Interviewer: The starting design is a nanobody against a glutaredoxin from Pseudomonadota, with each chain numbered sequentially rather than by an antibody scheme.

Target: MAKVEIYTRQTCGFCVRAKMLLQQKQVEFSEISIDEFPEKRAEMIERSQGRMTVPQIFINDKPIGGCDDLFDLHYDGSLDALLNK

Starting binder: AVQLQASGGGFVQPGGSLRLSCAASGFTSKYPPLGWFRQAPGKEREFVSYIILSSGSTYYADSVKGRFTISRDNSKNTVYLQMNSLRAEDTATYYCAKVFLLAPGVILVDDDYWGQGTQVTVSS

Modelled complex:
Amino acid sequence: MAKVEIYTRQTCGFCVRAKMLLQQKQVEFSEISIDEFPEKRAEMIERSQGRMTVPQIFINDKPIGGCDDLFDLHYDGSLDALLNK
Amino acid sequence: AVQLQASGGGFVQPGGSLRLSCAASGFTSKYPPLGWFRQAPGKEREFVSYIILSSGSTYYADSVKGRFTISRDNSKNTVYLQMNSLRAEDTATYYCAKVFLLAPGVILVDDDYWGQGTQVTVSS
């Protein structure tokens, strides 16, 4: 099973959309709220090599990017492969 | 800034044709799916059609299938809706929007990217 992590904040429409796609793929994911855990914002920025916005998605520790990046992988058919390994 | 501008509306008789255009700019996404929606007075906005810009794949609401054709010109970042065999029930304000597609026909709308609408009136 792929290790999936998503950094989020409250009242984030793109975070909701990204989570809906992951839920549709029937994958378990860890949600890391940067509102609830402010120290996780610095972790997110470091892991994403400087991206400061939510969501930030990681699959098997690989930085995927944000909501648009996740959906681009879905549209070109490569997301399923990433999630299965 | 992201901008979506629908145009090409007008008055037409039943059975007539119109072609709508949606000019898109400012997107950073590589494959922003774009869709057409419409809203008649006193009714909720309803889905009409979408196109996936990367593949050219299209989807239509049952009420317009066979009469409307969505197409793209990626060189101009423009999406078109060719509306043929127009009926009175097609009267509405038409909007284009960026959408997120979970699956064919399962659409999430990005409220931040609604454009100004264009009025289509079908009346004798």

How does it sit?

Designer: It lies against the target's helices. In CDR3, F100 contacts target F14, R17, C67 and F71, while L101, L102 and L108 cover neighboring surface and K98 forms a salt bridge with target D68. CDR1 meets target D68, D72 and Y75. These structures and all the binding effects, however plausible, are computed rather than measured.

Interviewer: We'll call the best design so far the reference. Binder L108 rests on target R17 and M20. What does L108D do?

Designer: Predicted affinity is lower, and the mutant has no reliable placement. Aspartate could pair with arginine, but that apparently cannot replace leucine's nonpolar packing.

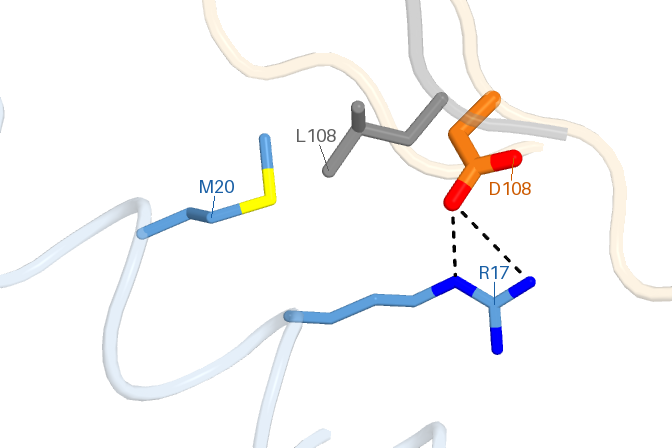
L108D beside target R17 and M20, with the old side chain gray, the new one orange and target residues blue. These views use one predicted model apiece and draw its polar contacts as dashes; a bond that most other predictions lack is treated as absent in the text.

Interviewer: Binder S29 touches target D68 and hydrogen-bonds to D72. What about S29E?

Designer: The predicted effect is negative. The pose is uncertain, but a carboxylate beside two target aspartates would probably be repelled.

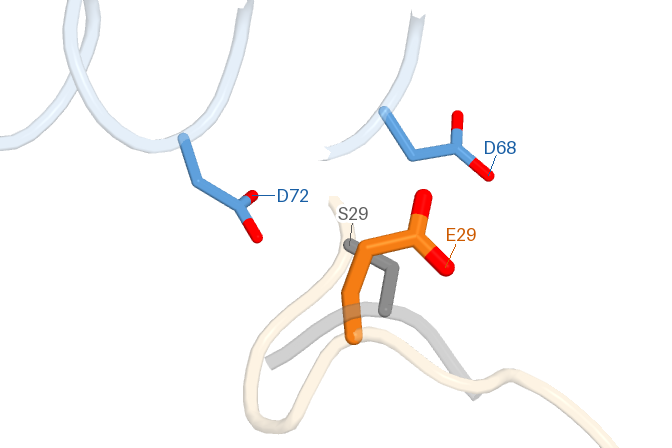
S29E with target D68 and D72.

Interviewer: Binder P33 lies on target Y75. Binder L102 packs against target M20, L21 and F71, with backbone hydrogen bonds to Q24 and H74. What if P33W and L102F come together?

Designer: This is expected to be a much weaker binder, and no clear pose emerges. Either larger ring might crowd the interface, and their effects can't be separated.

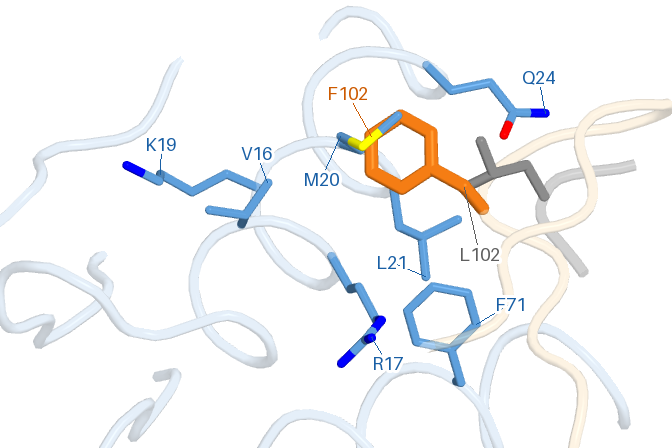
L102F, laid onto the reference's pose, among target residues including M20, L21, Q24 and F71.

Interviewer: Back at binder L108, over target R17 and M20, how does L108Y fare?

Designer: It lowers predicted affinity and leaves the binding arrangement unresolved. Since aspartate also loses, this spot may prefer a moderately sized aliphatic side chain.

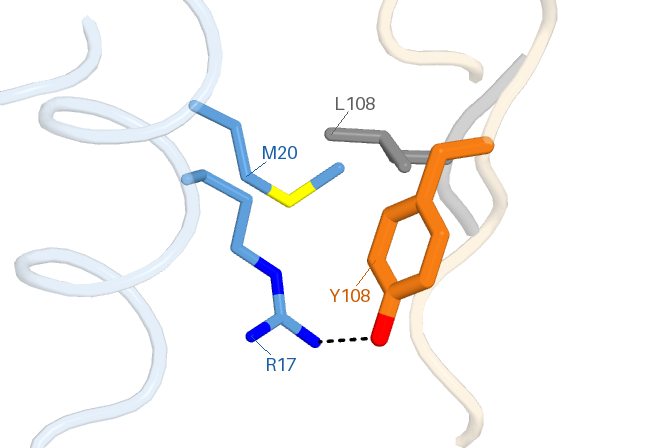
L108Y with target R17 and M20.

Interviewer: Binder Y113, in CDR3, only grazes target F14. And Y113L?

Designer: Predicted affinity is about the same, so the reference stays. Leucine makes no lasting target contact, and the ring's glancing touch probably adds little.

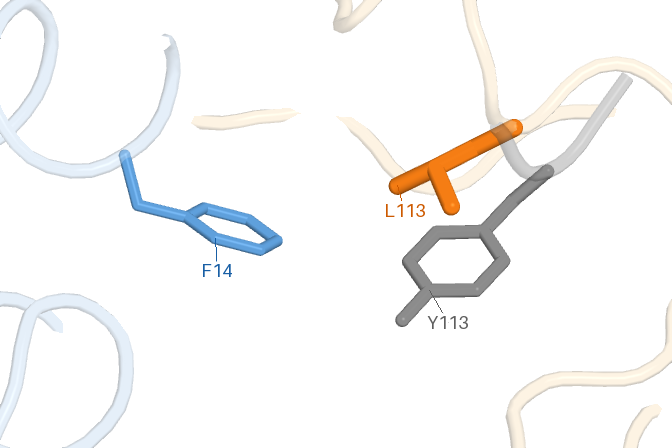
Y113L near target F14.

Interviewer: Binder P33 contacts target Y75, while binder D110 just brushes target F14 and R17. What comes of P33V with D110F?

Designer: The predicted effect is positive, and this mutant becomes the reference. V33 still meets target Y75, and F110 packs against target V16 and R17. Binder K30 gains packing on target D72, and both K30 and Y31 gain backbone hydrogen bonds to it. Hydrogen bonds from binder S29, L101 and V109 to target D72, H74 and R17, respectively, disappear. Added nonpolar contact may outweigh those losses, though neither swap can take sole credit.

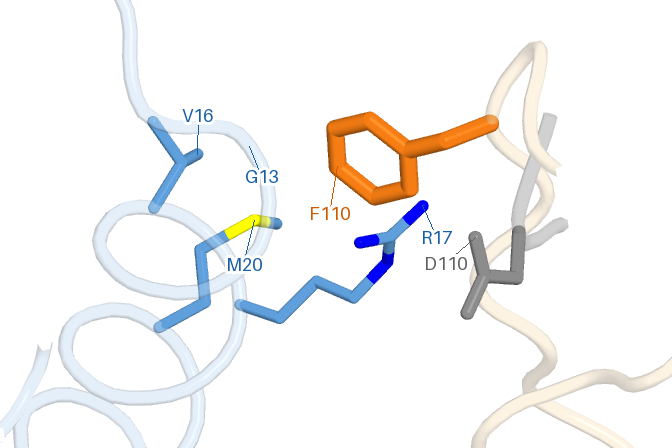
D110F with target G13, V16, R17 and M20, the old binder laid onto the new pose.

Interviewer: Binder Y31 now lies across target D72, Y75 and D76, and binder V33 touches that same Y75. What about Y31N with the reversal V33P?

Designer: A weaker binder is expected. N31 has no stable contact, while P33 still reaches target Y75. Binder L101 regains its bond to target H74, but binder K30 and F110 lose packing on target D72 and V16, respectively. Either swap could be responsible.

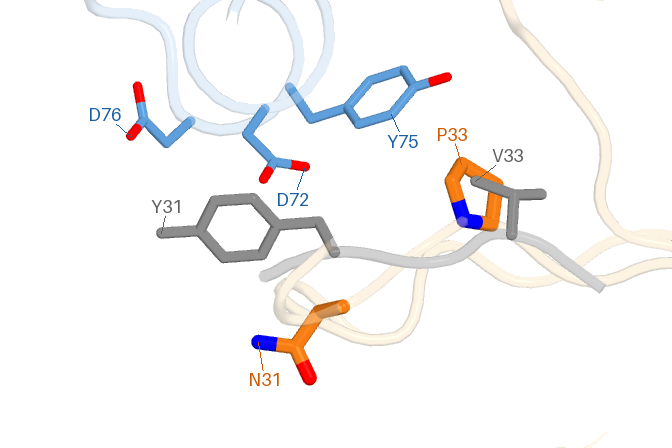
Y31N and V33P with target D72, Y75 and D76.

Interviewer: Binder V99, in CDR3, scarcely reaches target Y75. What does V99L do?

Designer: Predicted affinity is essentially unchanged, so valine stays. Leucine also only skims that tyrosine, its extra carbon apparently finding nothing useful.

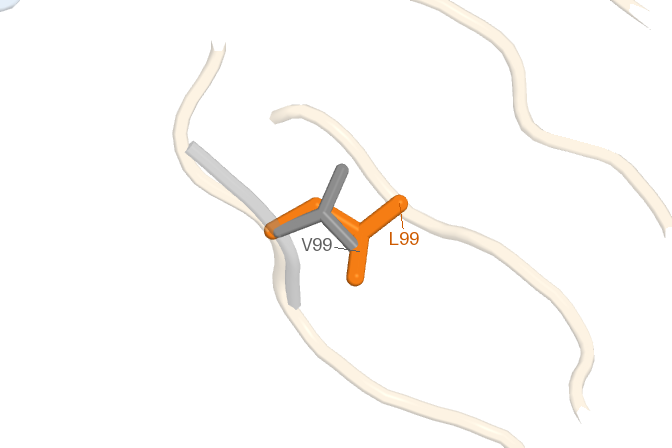
V99L, with no target residue close enough to draw.

Interviewer: Binder L102 sits among target M20, L21 and F71. How does L102K fare?

Designer: The predicted effect is strongly negative, with no dependable pose. Burying a charge among those nonpolar side chains would probably cost its hydration with little in return.

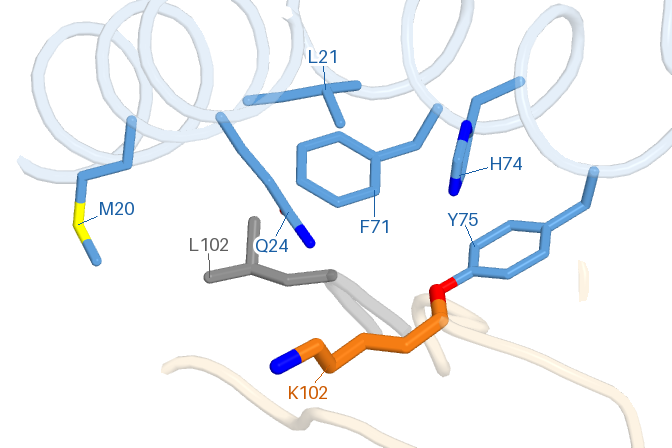
L102K among target M20, L21, Q24, F71, H74 and Y75.

Interviewer: Binder S29 touches target D68, and binder V33 touches target Y75. What about S29K with V33Y?

Designer: Predicted affinity is far lower, and the mutant can't be placed with confidence. Both mutants with a large aromatic at binder position 33 do badly, which suggests crowding, but each carries a second swap.

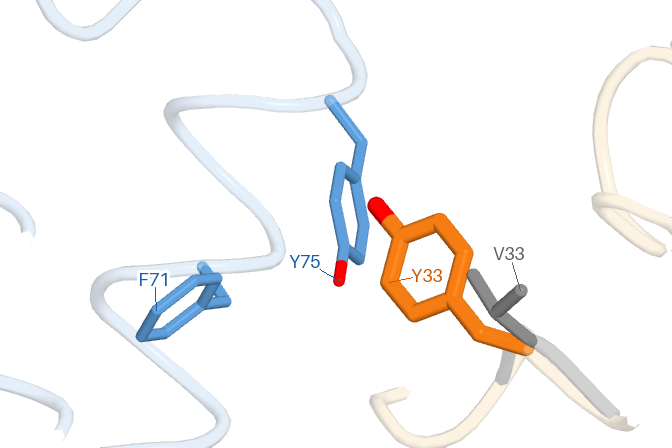
V33Y, laid onto the reference's pose, with target F71 and Y75.

Interviewer: Binder Y31 contacts target D72, Y75 and D76, with a backbone hydrogen bond to D72. What happens with Y31G?

Designer: The predicted effect is about neutral, and the swap isn't kept. Glycine only brushes target D72 and Y75, while binder L108 and F110 lose packing on target R17 and V16, respectively. The contacts don't explain this tolerance, but it suggests that losing the ring is not enough to account for the Y31N and V33P result.

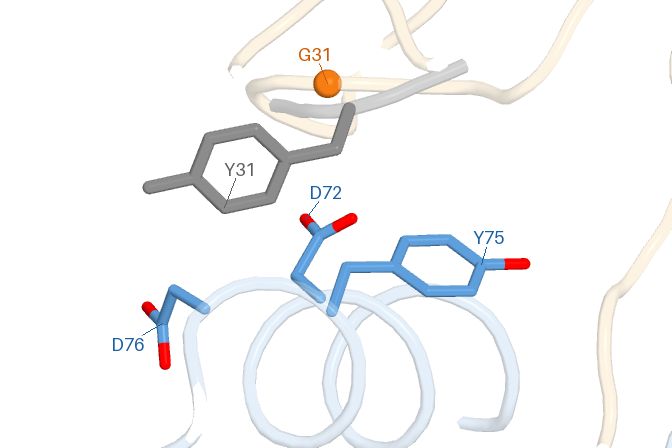
Y31G with target D72, Y75 and D76.

Interviewer: Binder F100 nestles against target F14, R17, C67 and F71. And F100W?

Designer: It is expected to bind about equally well, so phenylalanine stays. Tryptophan keeps those contacts except C67. Binder L101 gains a backbone bond to target H74, and binder L102 trades its bond to target Q24 for packing. The site seems to accommodate either aromatic.

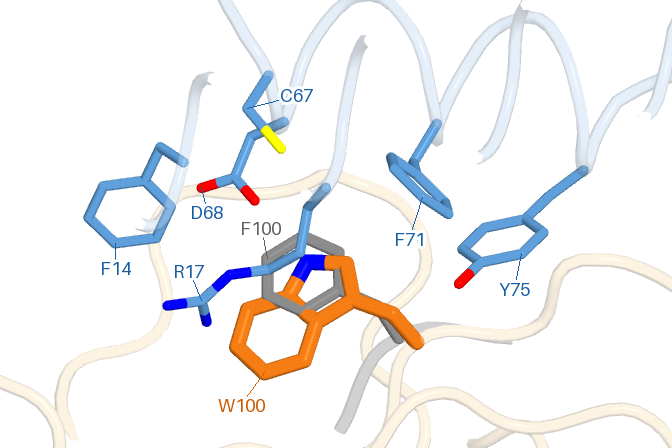
F100W among target F14, R17, C67, D68, F71 and Y75.

Interviewer: With binder F100 against those same target residues, what does F100D do?

Designer: A far weaker binder is expected, and its position is unresolved. Aspartate probably forfeits the ring's packing and brings negative charge near target D68, which nearby R17 seems unable to offset.

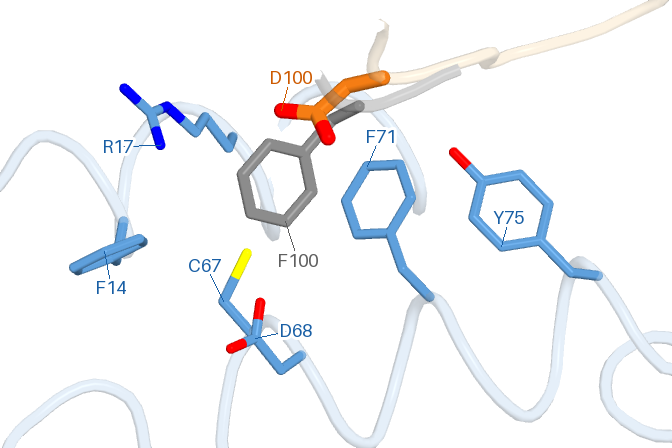
F100D among target F14, R17, C67, D68, F71 and Y75.

Interviewer: Returning to binder L102, against target M20, L21 and F71, what about L102R?

Designer: Predicted affinity is much lower, with no trustworthy pose. As with lysine, a long charged side chain likely suits this hydrophobic patch poorly.

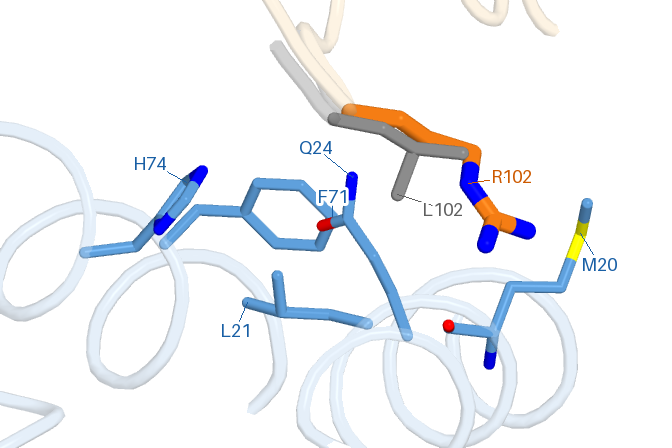
L102R, laid onto the reference's pose, with target M20, L21, Q24, F71 and H74.

Interviewer: Binder S29 rests against target D68. How does S29K fare alone?

Designer: Its predicted effect is negative. Lysine finds no consistent partner, and binder K30 and Y31 lose their backbone bonds to target D72, with K30's packing going too. Binder P32 gains contact with target Y75, and binder L101 a bond to target H74. Since glutamate also loses here, small size may matter more than charge.

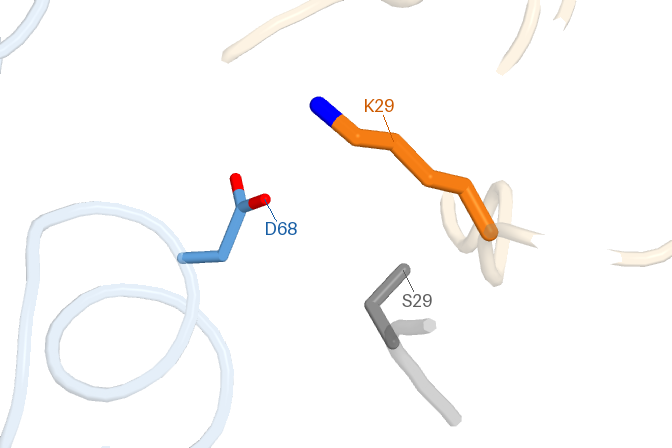
S29K with target D68, the old binder laid onto the new pose.

Interviewer: Binder I52, in CDR2, has no persistent target contact. What does I52S do?

Designer: Predicted affinity is higher, making this the reference. Serine doesn't engage the target either, though binder L102 gains packing on target Q24. An indirect effect on loop positioning is possible, but the contacts don't establish one.

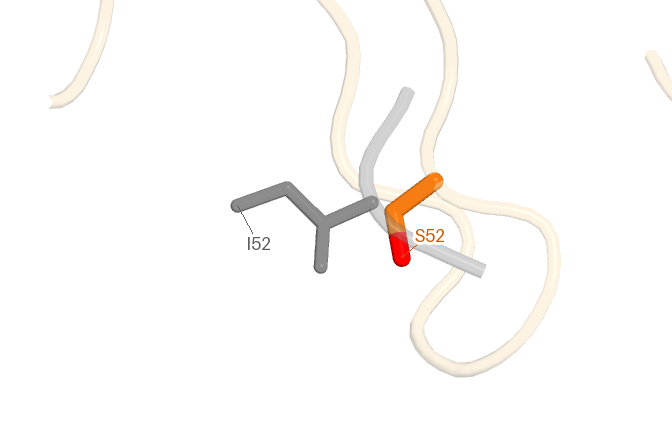
I52S, with no target residue near enough to show.

Interviewer: Binder I107, in CDR3, also lacks a regular partner on the target. What about I107P?

Designer: This mutant is expected to be a stronger binder, and it becomes the reference. Proline makes no lasting contact, so contacts don't explain the gain. Its restricted backbone might steady the loop next to binder L108.

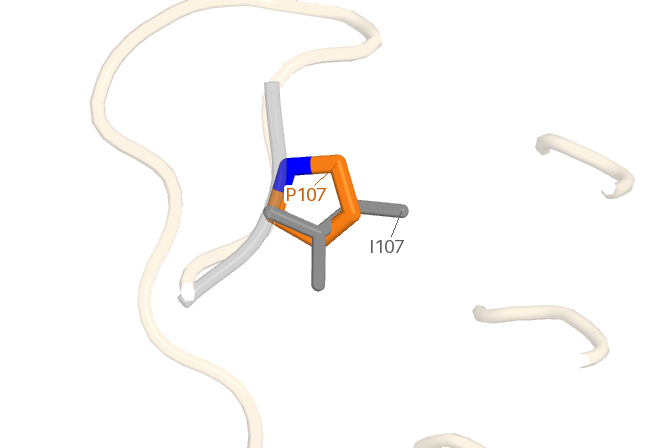
I107P, with no target residue within drawing range.

Interviewer: Binder F110 now covers target V16, R17 and M20. What happens with F110Q?

Designer: Predicted affinity holds about level, and the reference stands. Glutamine lies against target G13 and F14 instead. Binder L102 and Y113 gain packing on target M20 and F14, respectively, and binder V109 a backbone bond to target R17. Binder L108 leaves target F71, and binder D112 loses a salt bridge to target R17. These changes may cancel out.

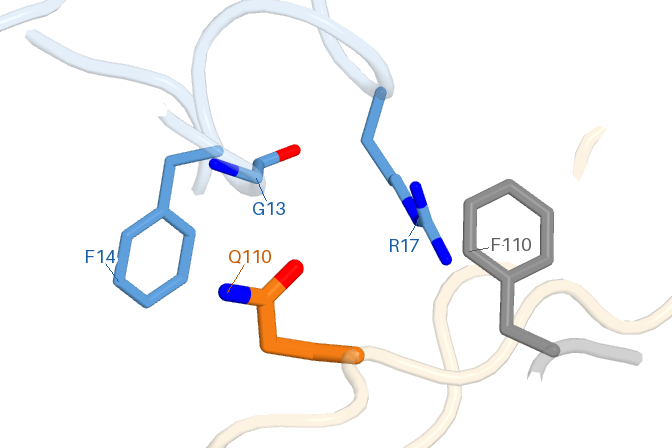
F110Q with target G13, F14 and R17, the old binder laid onto the new pose.

Interviewer: And F110Y, with the old ring again on target V16, R17 and M20?

Designer: There is no clear predicted effect, so it isn't kept. Tyrosine meets target G13 and V16, while binder L102 loses packing on target F71. This position seems to allow several arrangements.

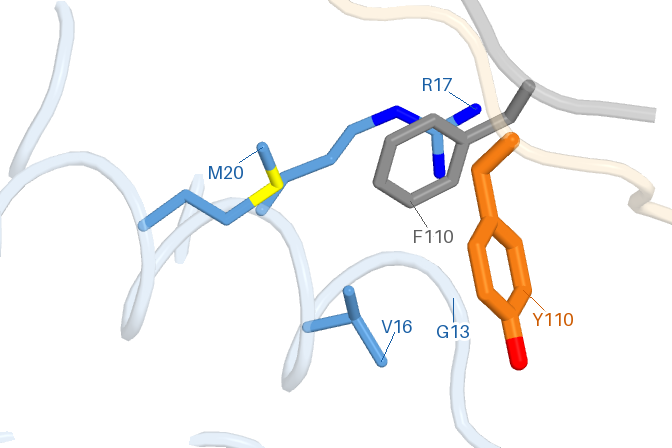
F110Y with target G13, V16, R17 and M20.

Interviewer: Which design comes out best overall?

Designer: The one carrying P33V, I52S, I107P and D110F. Its predicted affinity is far higher than the starting design's, and its interface is modelled with confidence.

Final binder: AVQLQASGGGFVQPGGSLRLSCAASGFTSKYPVLGWFRQAPGKEREFVSYISLSSGSTYYADSVKGRFTISRDNSKNTVYLQMNSLRAEDTATYYCAKVFLLAPGVPLVFDDYWGQGTQVTVSS

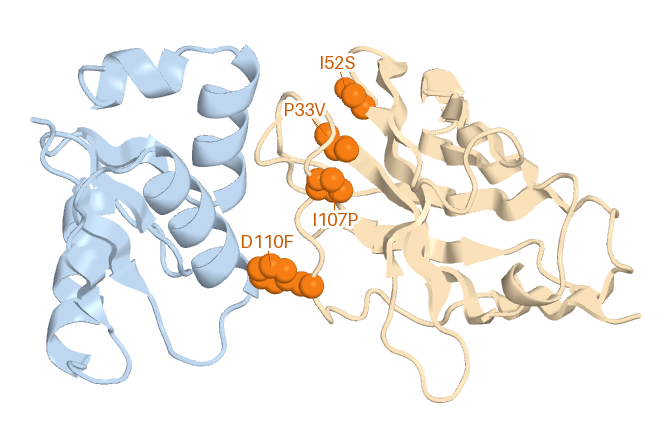
The whole final complex, with the target pale blue, the binder pale orange and side chains that differ from the start as orange spheres.

Interviewer: What does this target want from a binder?

Designer: The predictions favor a hydrophobic CDR3 core: an aromatic at binder position 100 against target F14, R17 and F71, leucine at 102 against target L21 and F71, and leucine at 108 over target R17 and M20. Backbone hydrogen bonds tie binder K30 and Y31 to target D72, and binder L101 and L102 to target Q24, H74 and Y75. Binder K98 and D112 form salt bridges with target D68 and R17, respectively, though no swap tests them.

Around that core, the predictions favor small serine at binder position 29, plus serine at 52 and proline at 107, both away from direct contact. Valine at 33 and phenylalanine at 110 help as a pair, although 110 accepts glutamine or tyrosine about equally. They argue most strongly against aspartate at 100 and positive charge at 102, then against aspartate or tyrosine at 108 and long charged side chains at 29. Aromatics at 33 or 102 also look risky, though that rests only on paired swaps.